Stepwise redesign of an antibody Fv against an AP2 domain-containing protein from Desulfobulbaceae

The target is an AP2 domain-containing protein from Desulfobulbaceae, possibly one domain of a longer chain; AP2 domains are best known for binding DNA. The binder is an antibody Fv, with a heavy chain (HC) and a light chain (LC), each numbered sequentially along the chain shown. All structures and outcomes here are computed, not measured, and the predicted effects on binding may be mistaken.

Target sequence: MTKKRNYIGVSQDENGSWKFTVRKANGKMKIGTGYSTAKVAALMRDEYILKHGLDEKSNFPVKRMAKMRNDAYEQMFGSLK
Starting design, HC then LC: VH: QVQLVQSGAEVKKPGSSVKVSCKASGGSISLDLISWVRQAPGQGLEWMGWIIQFFRKTNYAQKFQGRVIITADESSNTAYMELNSLKSEDTAVYYCAKTYLDELRKLLGDPGNETEIWGQGTMVTVSS VL: DIVLTQTPLSLPVSLGDQASISCRSSQSVVDSKGNSYFHWYLQKPGQSPKLLIYKVSNRASGVPDRFSGSGSGTDFTLKISRVEAEDLGVYFCSQSYGPLTTTFGAGTKLELK

Predicted structure:
């Protein structure tokens, strides 16, 4: 069976929820919590890096991130007139 | 349990601005729809707009376009609603609500149950 | 620009009565896949609104089975089979036709005779 991938800056809380950590431009850590999977926590970490222009190693290529966001947008809005 | 806690009541003069905060505890707001709805005394519910931080997208009701700014800060897990050029008819209780975007979360591999929670409301009184 | 017309605006009842609230939308709230983005909320005195029924007929968590929603296209109904004291308050219908916009009906006050 597929094993869980270790993502950069992603860990699981004692309640089973996933979180991410990333260093902000001011040197302090950003912590994002409340995700159901490690992959989504990793995606949200990478989105934070991209949004804020951080000099941090991401988990996914920028092209893949853009495609994921665009596909999700189409799923949410594409069925509306 | 996830809760939305809003900032305290405010009394404002006409022409000024107000910024109401909505802090989510226990869960991230990044993948959810955060809506702002107001209710004037004795009146019904009036939708003002929403933000979906994941898409970096906001949408405002036409009535409030140009006067309302809805933002979110992932660092503090807090959404904000700012209403400018206040008038006496803006006197109302302002609510935030968090709606689980099931389709988005399923697409990202983060499924869950549809839920919606509301903040406790923030009374904004506009008077001279 | 979807207008929701809610009737009646006031509904006096005795405990144990059946209650029925109607809401009509000015245009369809059904997407190309057949999903209806129509909801009901209850606001009890002094409280925030709470989601009661979503997507026409699905009860939100913790909502008793005496509440039922029905309808299609532009005509929607909320029914309460046996009104209890905890059901008193103002009921709002709502549409959220996908993530475009949200509008609310004017509300129906369910109150004791």
């Amino acid at each position: 069976m597929t094993k869980k991938r270790n993502y950069i800056g992603v860990s699981q809380d004692e309640n089973g929820s996933w979180k991410f950590t990333v260093r902000k431009a001011n040197g302090k850590m950003k912590i994002g919590t409340g995700y159901s999977t490690a992959k989504v926590a990793a995606l949200m970490r990478d989105e934070y890096i991209l949004k804020h222009g951080l000099d941090e190693k991401s988990n996914f290529p920028v092209k893949r991130m853009a495609k994921m966001r665009n596909d999700a947008y189409e799923q949410m809005f594409g069925s509306l007139k | 349990q996830v809760q939305l806690v809003q900032s305290g009541a405010e009394v404002k003069k006409p022409g000024s601005s107000v910024k109401v905060s909505c802090k989510a505890s226990g869960g991230s707001i990044s993948l959810d729809l955060i809506s702002w709805v107001r209710q004037a005394p004795g009146q019904g519910l009036e939708w003002m707009g929403w933000i979906i931080q994941f898409f970096r997208k906001t949408n405002y009701a036409q009535k409030f376009q140009g006067r309302v700014i809805i933002t979110a800060d992932e660092s503090s897990n807090t959404a904000y609603m700012e209403l400018n050029s206040l008038k006496s008819e803006d006197t109302a209780v302002y609510y935030c609500a968090k709606t689980y975007l099931d389709e988005l979360r399923k697409l990202l591999g983060d499924p869950g149950n549809e839920t919606e929670i509301w903040g406790q409301g923030t009374m904004v009184t506009v008077s001279s | 620009d979807i207008v929701l017309t809610q009737t009646p605006l006031s509904l006096p009842v005795s405990l144990g009565d059946q209650a029925s609230i109607s809401c009509r939308s000015s245009q369809s709230v059904v997407d190309s896949k057949g999903n209806s983005y129509f909801h009901w909320y209850l606001q009890k005195p002094g409280q925030s609104p709470k989601l009661l029924i979503y997507k026409v007929s699905n009860r939100a968590s913790g909502v008793p089975d005496r509440f039922s929603g029905s309808g299609s296209g532009t005509d929607f109904t909320l029914k309460i089979s046996r009104v209890e004291a905890e059901d008193l308050g103002v009921y709002f219908c709502s549409q959220s036709y996908g993530p475009l916009t949200t509008t609310f009906g004017a509300g129906t006050k369910l109150e004791l005779k």

In the starting model, the HC does most of the work. In CDR-H2, HC F54 and F55 lie against a largely helical face of the target that includes M44, R69, A72, Y73, M76 and F77. HC R56 forms a salt bridge with the target's E47, and framework HC E74 forms one with its K51. In CDR-H1, HC S28 rests on the target's Y35 and HC L31 on its M44. CDR-H3 adds several leucines, L101 and L104 among them, both against the target's M76, while HC D110 hydrogen-bonds to S36 in a target loop. The LC plays a smaller part, with Y97, P99 and L100 near the target's L80. This design is the first template; each step is compared with the template of the moment, which changes only when a variant is predicted to do better.

Step 1 is a single swap in CDR-H2. HC K57->L is predicted to weaken binding to the target. In the template, K57 lies along the target's Y73 and F77; with leucine, the model cannot place the complex with confidence, so no new contacts can be read. One inference is that leucine, shorter and uncharged, cannot replace lysine's long, partly polar reach beside a tyrosine. The template stays.

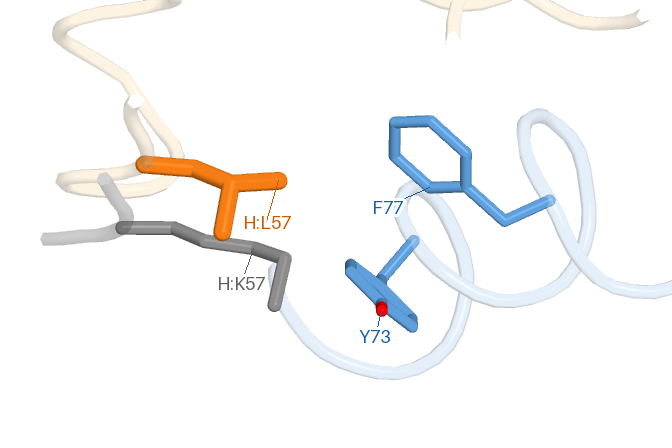
Close-up of HC K57->L with the target's Y73 and F77; the old side chain is gray, the new one orange and the target's residues blue. These views use one predicted model apiece and draw its polar contacts as dashes; the description keeps to bonds found in a majority of the models.

Step 2 pairs a CDR-H1 swap with one in CDR-H3. Introduced into the binder, HC G27->Y with HC L101->N gives a predicted affinity that is improved. Neither new side chain does much directly: Y27 only grazes the target's T33, and N101 touches M76 more lightly than leucine did. The gains lie nearby, where the HC S28 side chain now hydrogen-bonds to the backbone of T33, HC K57 hydrogen-bonds to Y73, and HC D110 reaches Y35. The two swaps were not separated, so the credit is shared. This pair becomes the template.

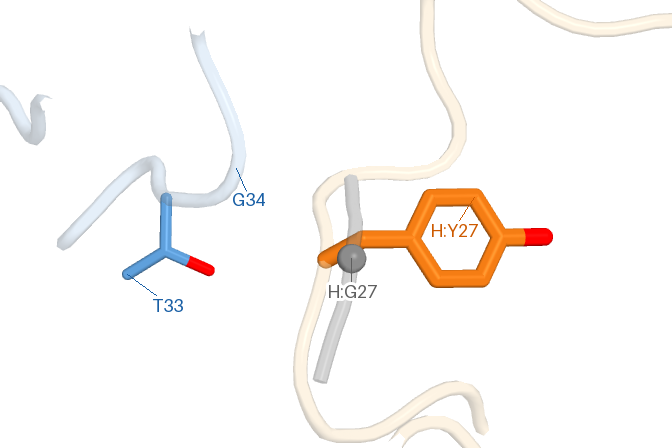
Close-up of HC G27->Y with the target's T33 and G34.

Step 3 enlarges a CDR-H3 side chain. HC L107->F is a predicted loss for binding. Leucine sits against the target's A72 and Q75; phenylalanine keeps both and adds D71. Meanwhile HC S28 gives up its hydrogen bond to the T33 backbone and HC G112 gives up its own to S36. The bulkier ring possibly fits only by disturbing its surroundings. The template stays.

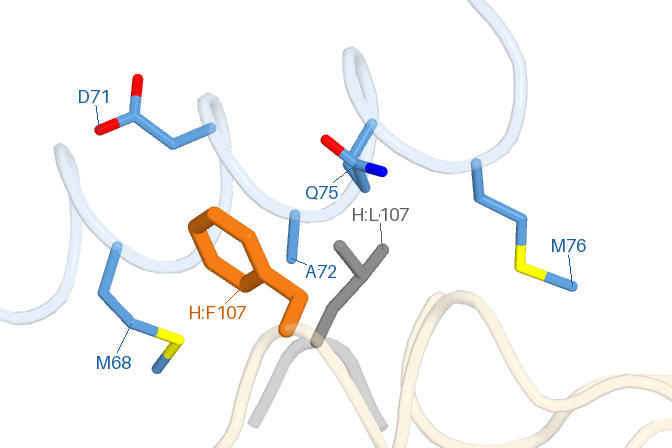
Close-up of HC L107->F with the target's M68, D71, A72, Q75 and M76.

Step 4 turns to CDR-L1. Re: LC S32->M on this binder — it is predicted to bind the target just like the template. Serine merely brushes the target's S79, whereas methionine lies on K81 and its backbone hydrogen-bonds with that of S79. These extra contacts bring no predicted benefit, perhaps because a greasy side chain gains little beside a charged lysine. The swap is not carried forward.

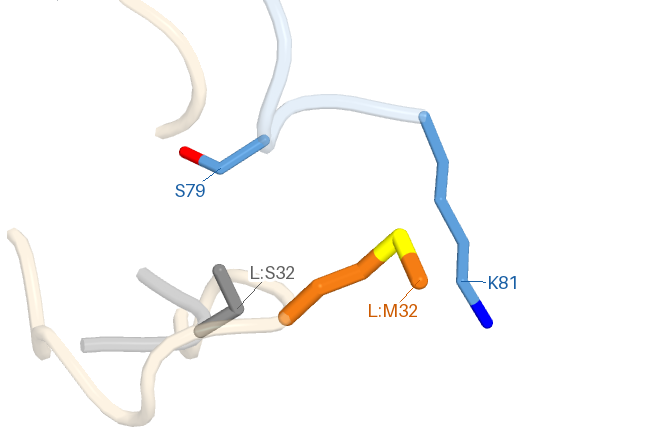
Close-up of LC S32->M with the target's S79 and K81.

Step 5 replaces a CDR-H3 glycine. Our model suggests that HC G112->E hinders recognition of the target. The backbone of G112 hydrogen-bonds to the target's S36, and E112 has no steady contact at all. Losing that bond is not a full explanation, since it also vanished in step 4 at no predicted cost. A large, charged side chain where there was none may unsettle the loop. The template stays.

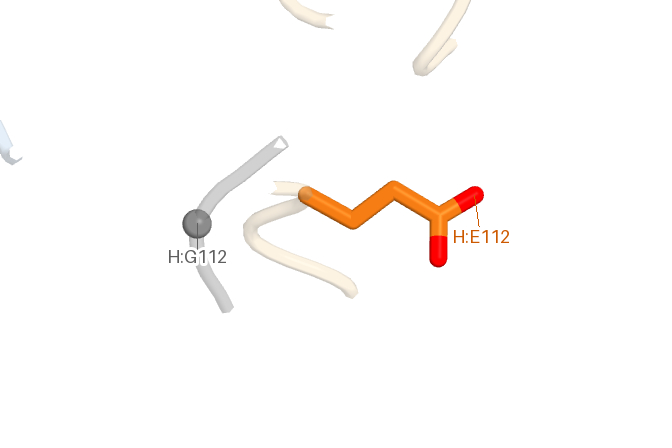
Close-up of HC G112->E, with the old binder laid onto the new pose; no target residue is close enough to be drawn.

Step 6 makes two swaps in CDR-H1, HC Y27->F and HC L31->D. For this variant, we'd expect binding to be far weaker than the template's. Y27 has only a light touch on the target's T33, but L31 lies against Y35 and M44. The model finds no reliable placement for the variant. Putting a negative charge against methionine and an aromatic ring is a plausible cause, though the pair was not split. The template stays.

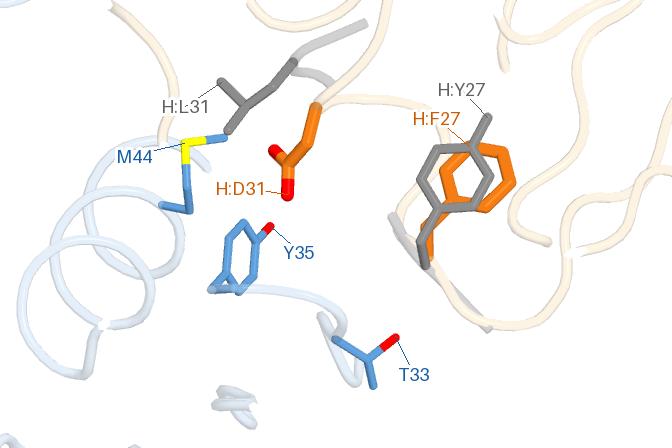
Close-up of HC L31->D and HC Y27->F, laid onto the earlier design's pose, with the target's T33, Y35 and M44.

Step 7 combines HC Y27->F, HC F54->Y and HC G109->S, one in each HC CDR. Together they are predicted to weaken binding to the target by a wide margin. F54 is a central contact, resting on the target's M44, E47, M68 and R69, with its backbone hydrogen-bonded to K51; G109 only skims T37 and V40. The variant has no dependable pose. All three changes are small, and the contacts don't show which one matters. The template stays.

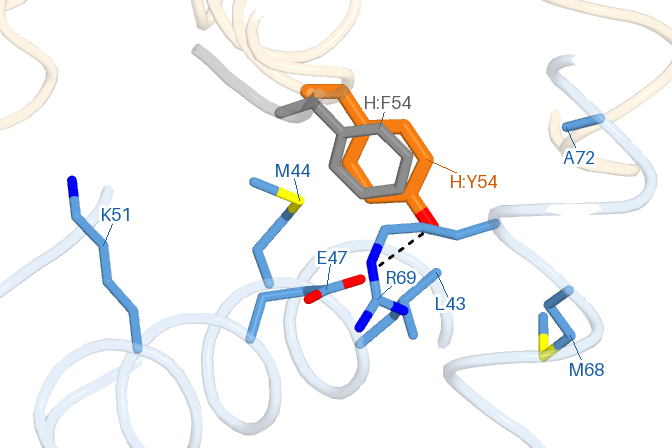
Close-up of HC F54->Y with the target's L43, M44, E47, K51, M68, R69 and A72.

Step 8 changes CDR-H1 and CDR-H3 together. Introduced into the binder, HC S28->K, HC L107->I and HC L108->Q give a predicted affinity that is compromised. S28 had hydrogen-bonded to the target's T33 through both side chain and backbone; K28 lies on Y35 instead. I107 moves from A72 and Q75 to M76, with a backbone hydrogen bond to S36. Q108 barely meets S36, where L108 had rested on M68. The whole pose shifts, perhaps because polar Q108 gives up a greasy contact, but the three effects cannot be separated. The template stays.

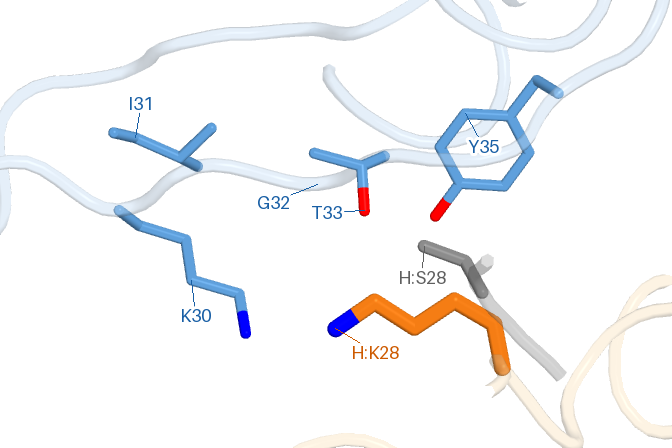
Close-up of HC S28->K with the target's K30, I31, G32, T33 and Y35.

Step 9 alters three large contacts, HC L31->Y, HC F54->K and HC F55->L. The trio is a large predicted loss for binding. L31 and F54 sit as before, and F55 covers the target's R69, A72, Y73 and F77. None of the replacements can be placed with confidence. K54 would bring a positive charge close to the target's K51 and R69, a likely source of repulsion, although the other two swaps may contribute. The template stays.

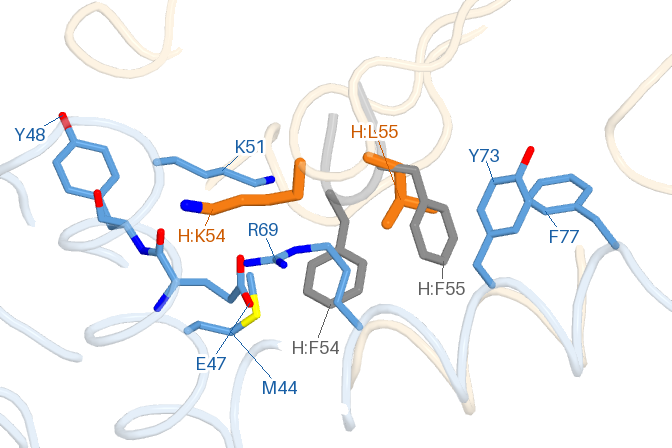
Close-up of HC F55->L and HC F54->K, laid onto the earlier design's pose, with the target's M44, E47, Y48, K51, R69, Y73 and F77.

Step 10 tests position 31 by itself. Re: HC L31->M on this binder — it is predicted to bind the target far more loosely. Methionine is also greasy and similar in size, yet the model loses its confident placement. The leucine's contacts with the target's Y35 and M44 don't explain so large a drop from so mild a change. The template stays.

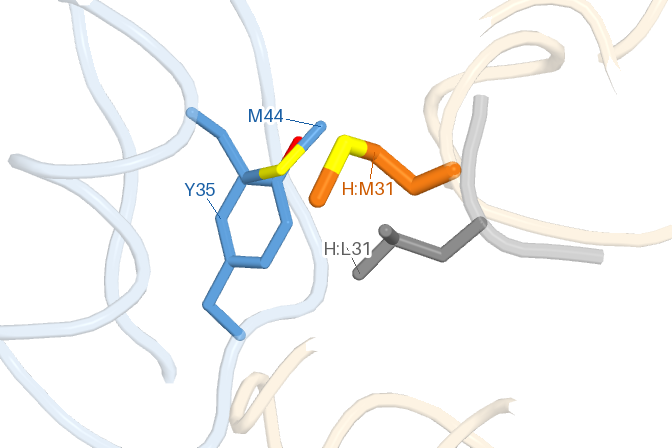
Close-up of HC L31->M, laid onto the earlier design's pose, with the target's Y35 and M44.

Step 11 tests position 54 by itself. Our model suggests that HC F54->D severely hinders recognition of the target. The aromatic ring that lay on the target's M44 and M68 is replaced by a short, negatively charged side chain, and no confident pose remains. Aspartate cannot offer the same greasy surface, and it would sit near the target's like-charged E47. The template stays.

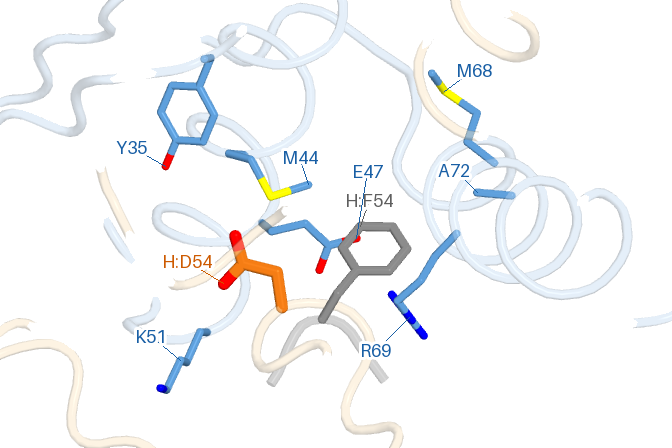
Close-up of HC F54->D with the target's Y35, M44, E47, K51, M68, R69 and A72.

Step 12 returns to CDR-H3 with HC L108->Y and HC D110->G. For this variant, we'd expect binding to be far weaker than the template's. The D110 side chain hydrogen-bonds to the target's backbone at S36 and T37 and also lies against Y35 and V40, while L108 rests on M68. No reliable pose survives. Glycine has no side chain with which to make those bonds, a probable factor, but L108->Y came with it. The template stays.

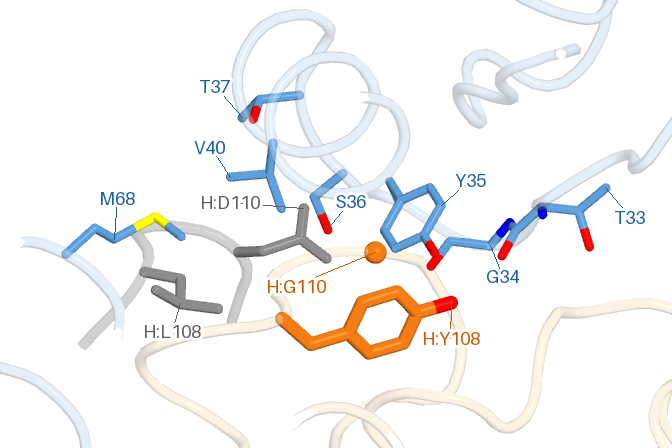
Close-up of HC D110->G and HC L108->Y, laid onto the earlier design's pose, with the target's T33, G34, Y35, S36, T37, V40 and M68.

Step 13 joins HC F54->L and HC D110->G with LC G98->D in CDR-L3. The three together are predicted to weaken binding to the target greatly. F54 and D110 both hold substantial contacts, whereas LC G98 hardly meets the target's L80. The model again cannot settle the complex. Leucine is greasy but lacks the aromatic ring, and glycine again removes D110's hydrogen bonds; either could matter. The template stays.

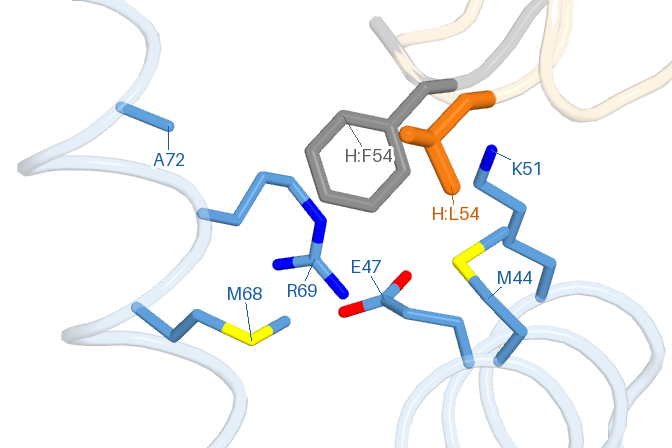
Close-up of HC F54->L, laid onto the earlier design's pose, with the target's M44, E47, K51, M68, R69 and A72.

Step 14 puts a charge at CDR-H3 position 107. Introduced into the binder, HC L107->E gives a predicted affinity that is compromised. E107 still lies against the target's A72 and Q75, so the direct contacts look unchanged. Elsewhere, HC S28 loses its hydrogen bonds with T33 and HC D110 loses Y35. A charged side chain probably suits the target's alanine less well than leucine does. The template stays.

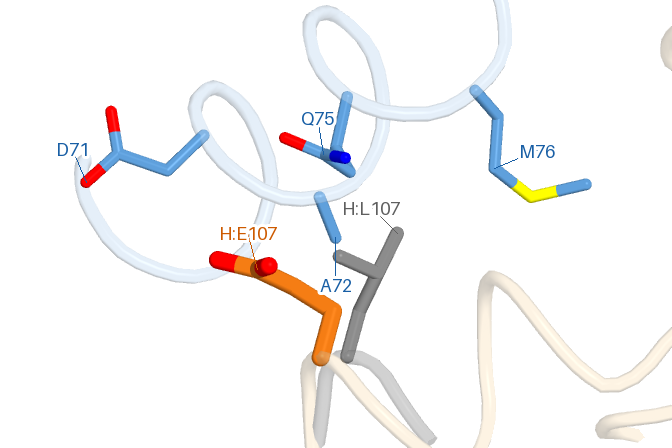
Close-up of HC L107->E with the target's D71, A72, Q75 and M76.

Step 15 combines HC S28->T, HC F54->Y and LC G98->N. The trio is a predicted gain for binding. T28 keeps both of serine's hydrogen bonds with the target's T33 and adds contact with G32, plausibly through its extra methyl group. Y54 stays on M44, E47 and R69 but loses M68 and the backbone bond to K51; N98 still only grazes L80. Nearby, HC F55 regains M76, HC S75 hydrogen-bonds to K24, and HC R105 hydrogen-bonds to the G34 backbone. No single swap can claim the gain. The trio is carried into the template.

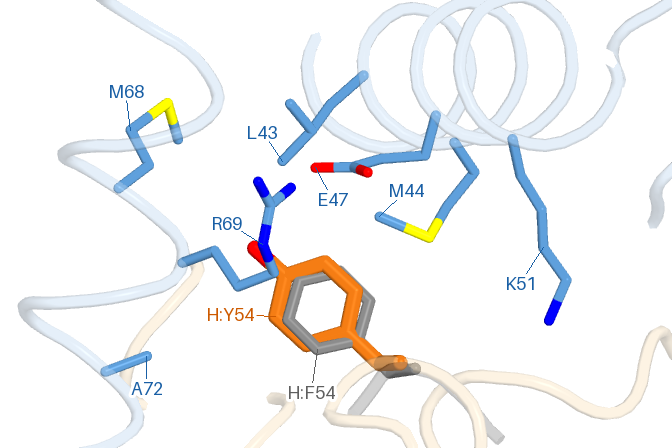
Close-up of HC F54->Y with the target's L43, M44, E47, K51, M68, R69 and A72.

Step 16 places two charges in CDR-H1, HC S30->R and HC L31->E. Re: this pair on this binder — it is predicted to bind the target far more loosely. S30 only skims the target's M44, while L31 rests on both M44 and Y35. The variant has no trustworthy pose. Glutamate's charge is poorly matched to that greasy contact, though R30 may share the blame. The template stays.

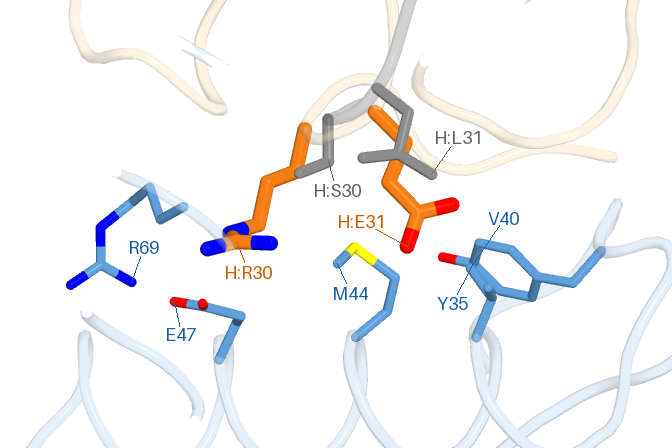
Close-up of HC L31->E and HC S30->R, laid onto the earlier design's pose, with the target's Y35, V40, M44, E47 and R69.

Step 17 is a single CDR-L1 swap. Our model suggests that LC D31->Y enhances recognition of the target. Neither the aspartate nor the tyrosine has a steady contact with the target, so the contacts don't explain the gain. The swap is carried forward.

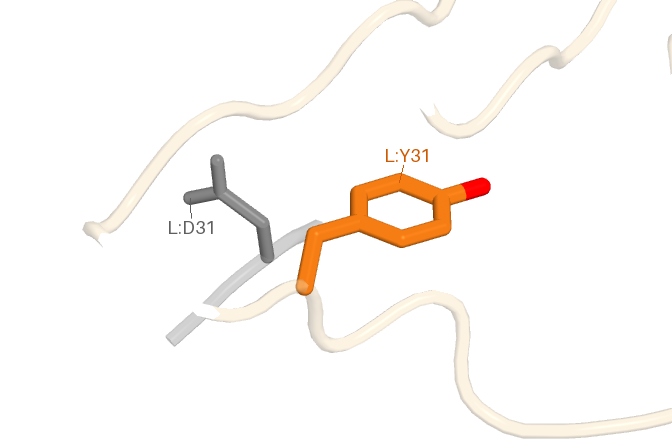
Close-up of LC D31->Y; no target residue is close enough to be drawn.

The step 17 variant is the best design overall, predicted to bind far better than the starting design, with moderate confidence in its interface. It carries HC G27->Y, S28->T, F54->Y and L101->N, and LC D31->Y and G98->N.

Final design, HC then LC: VH: QVQLVQSGAEVKKPGSSVKVSCKASGYTISLDLISWVRQAPGQGLEWMGWIIQYFRKTNYAQKFQGRVIITADESSNTAYMELNSLKSEDTAVYYCAKTYNDELRKLLGDPGNETEIWGQGTMVTVSS VL: DIVLTQTPLSLPVSLGDQASISCRSSQSVVYSKGNSYFHWYLQKPGQSPKLLIYKVSNRASGVPDRFSGSGSGTDFTLKISRVEAEDLGVYFCSQSYNPLTTTFGAGTKLELK

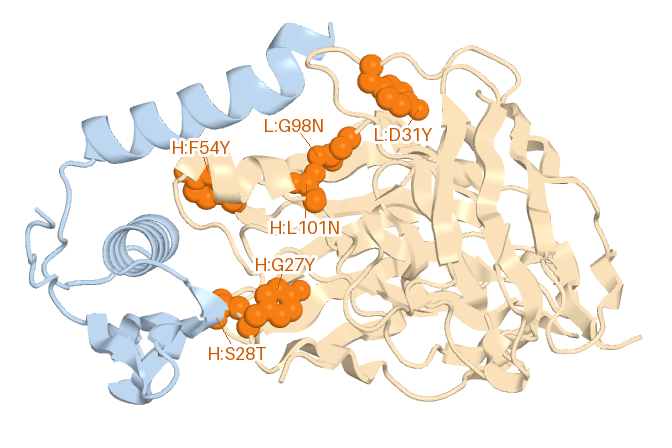
The whole final complex, with the target pale blue, the binder pale orange and the side chains that differ from the start shown as orange spheres.

Taken together, the predictions favor a binder that meets this target mainly through its HC. Position 31 wants leucine: methionine alone was far worse, and aspartate, tyrosine and glutamate fared as badly in combinations. Position 54 favors a large aromatic side chain over the target's M44, E47 and R69. Aspartate alone was far worse there, and lysine and leucine failed in company; tyrosine appeared in one failed trio and one successful one, so it is workable but not proven better than phenylalanine. F55 is worth keeping beside it, though its only replacement came within a trio.

Position 57 favors lysine, which can lie along the target's Y73 and F77. Position 107 favors leucine against A72 and Q75, since phenylalanine and glutamate each did worse alone. Position 110 probably needs its aspartate to hydrogen-bond around the target's S36 and T37, though glycine was tried only alongside other swaps. Position 112 is best left as glycine rather than glutamate. At position 28, a small side chain with a hydroxyl, serine or threonine, suits the hydrogen bonds with T33. The LC offers gentler adjustments, such as tyrosine at position 31, whose predicted benefit remains unexplained. Above all, avoid placing charges at HC 31, 54 or 107, where the target presents mostly greasy or aromatic surface.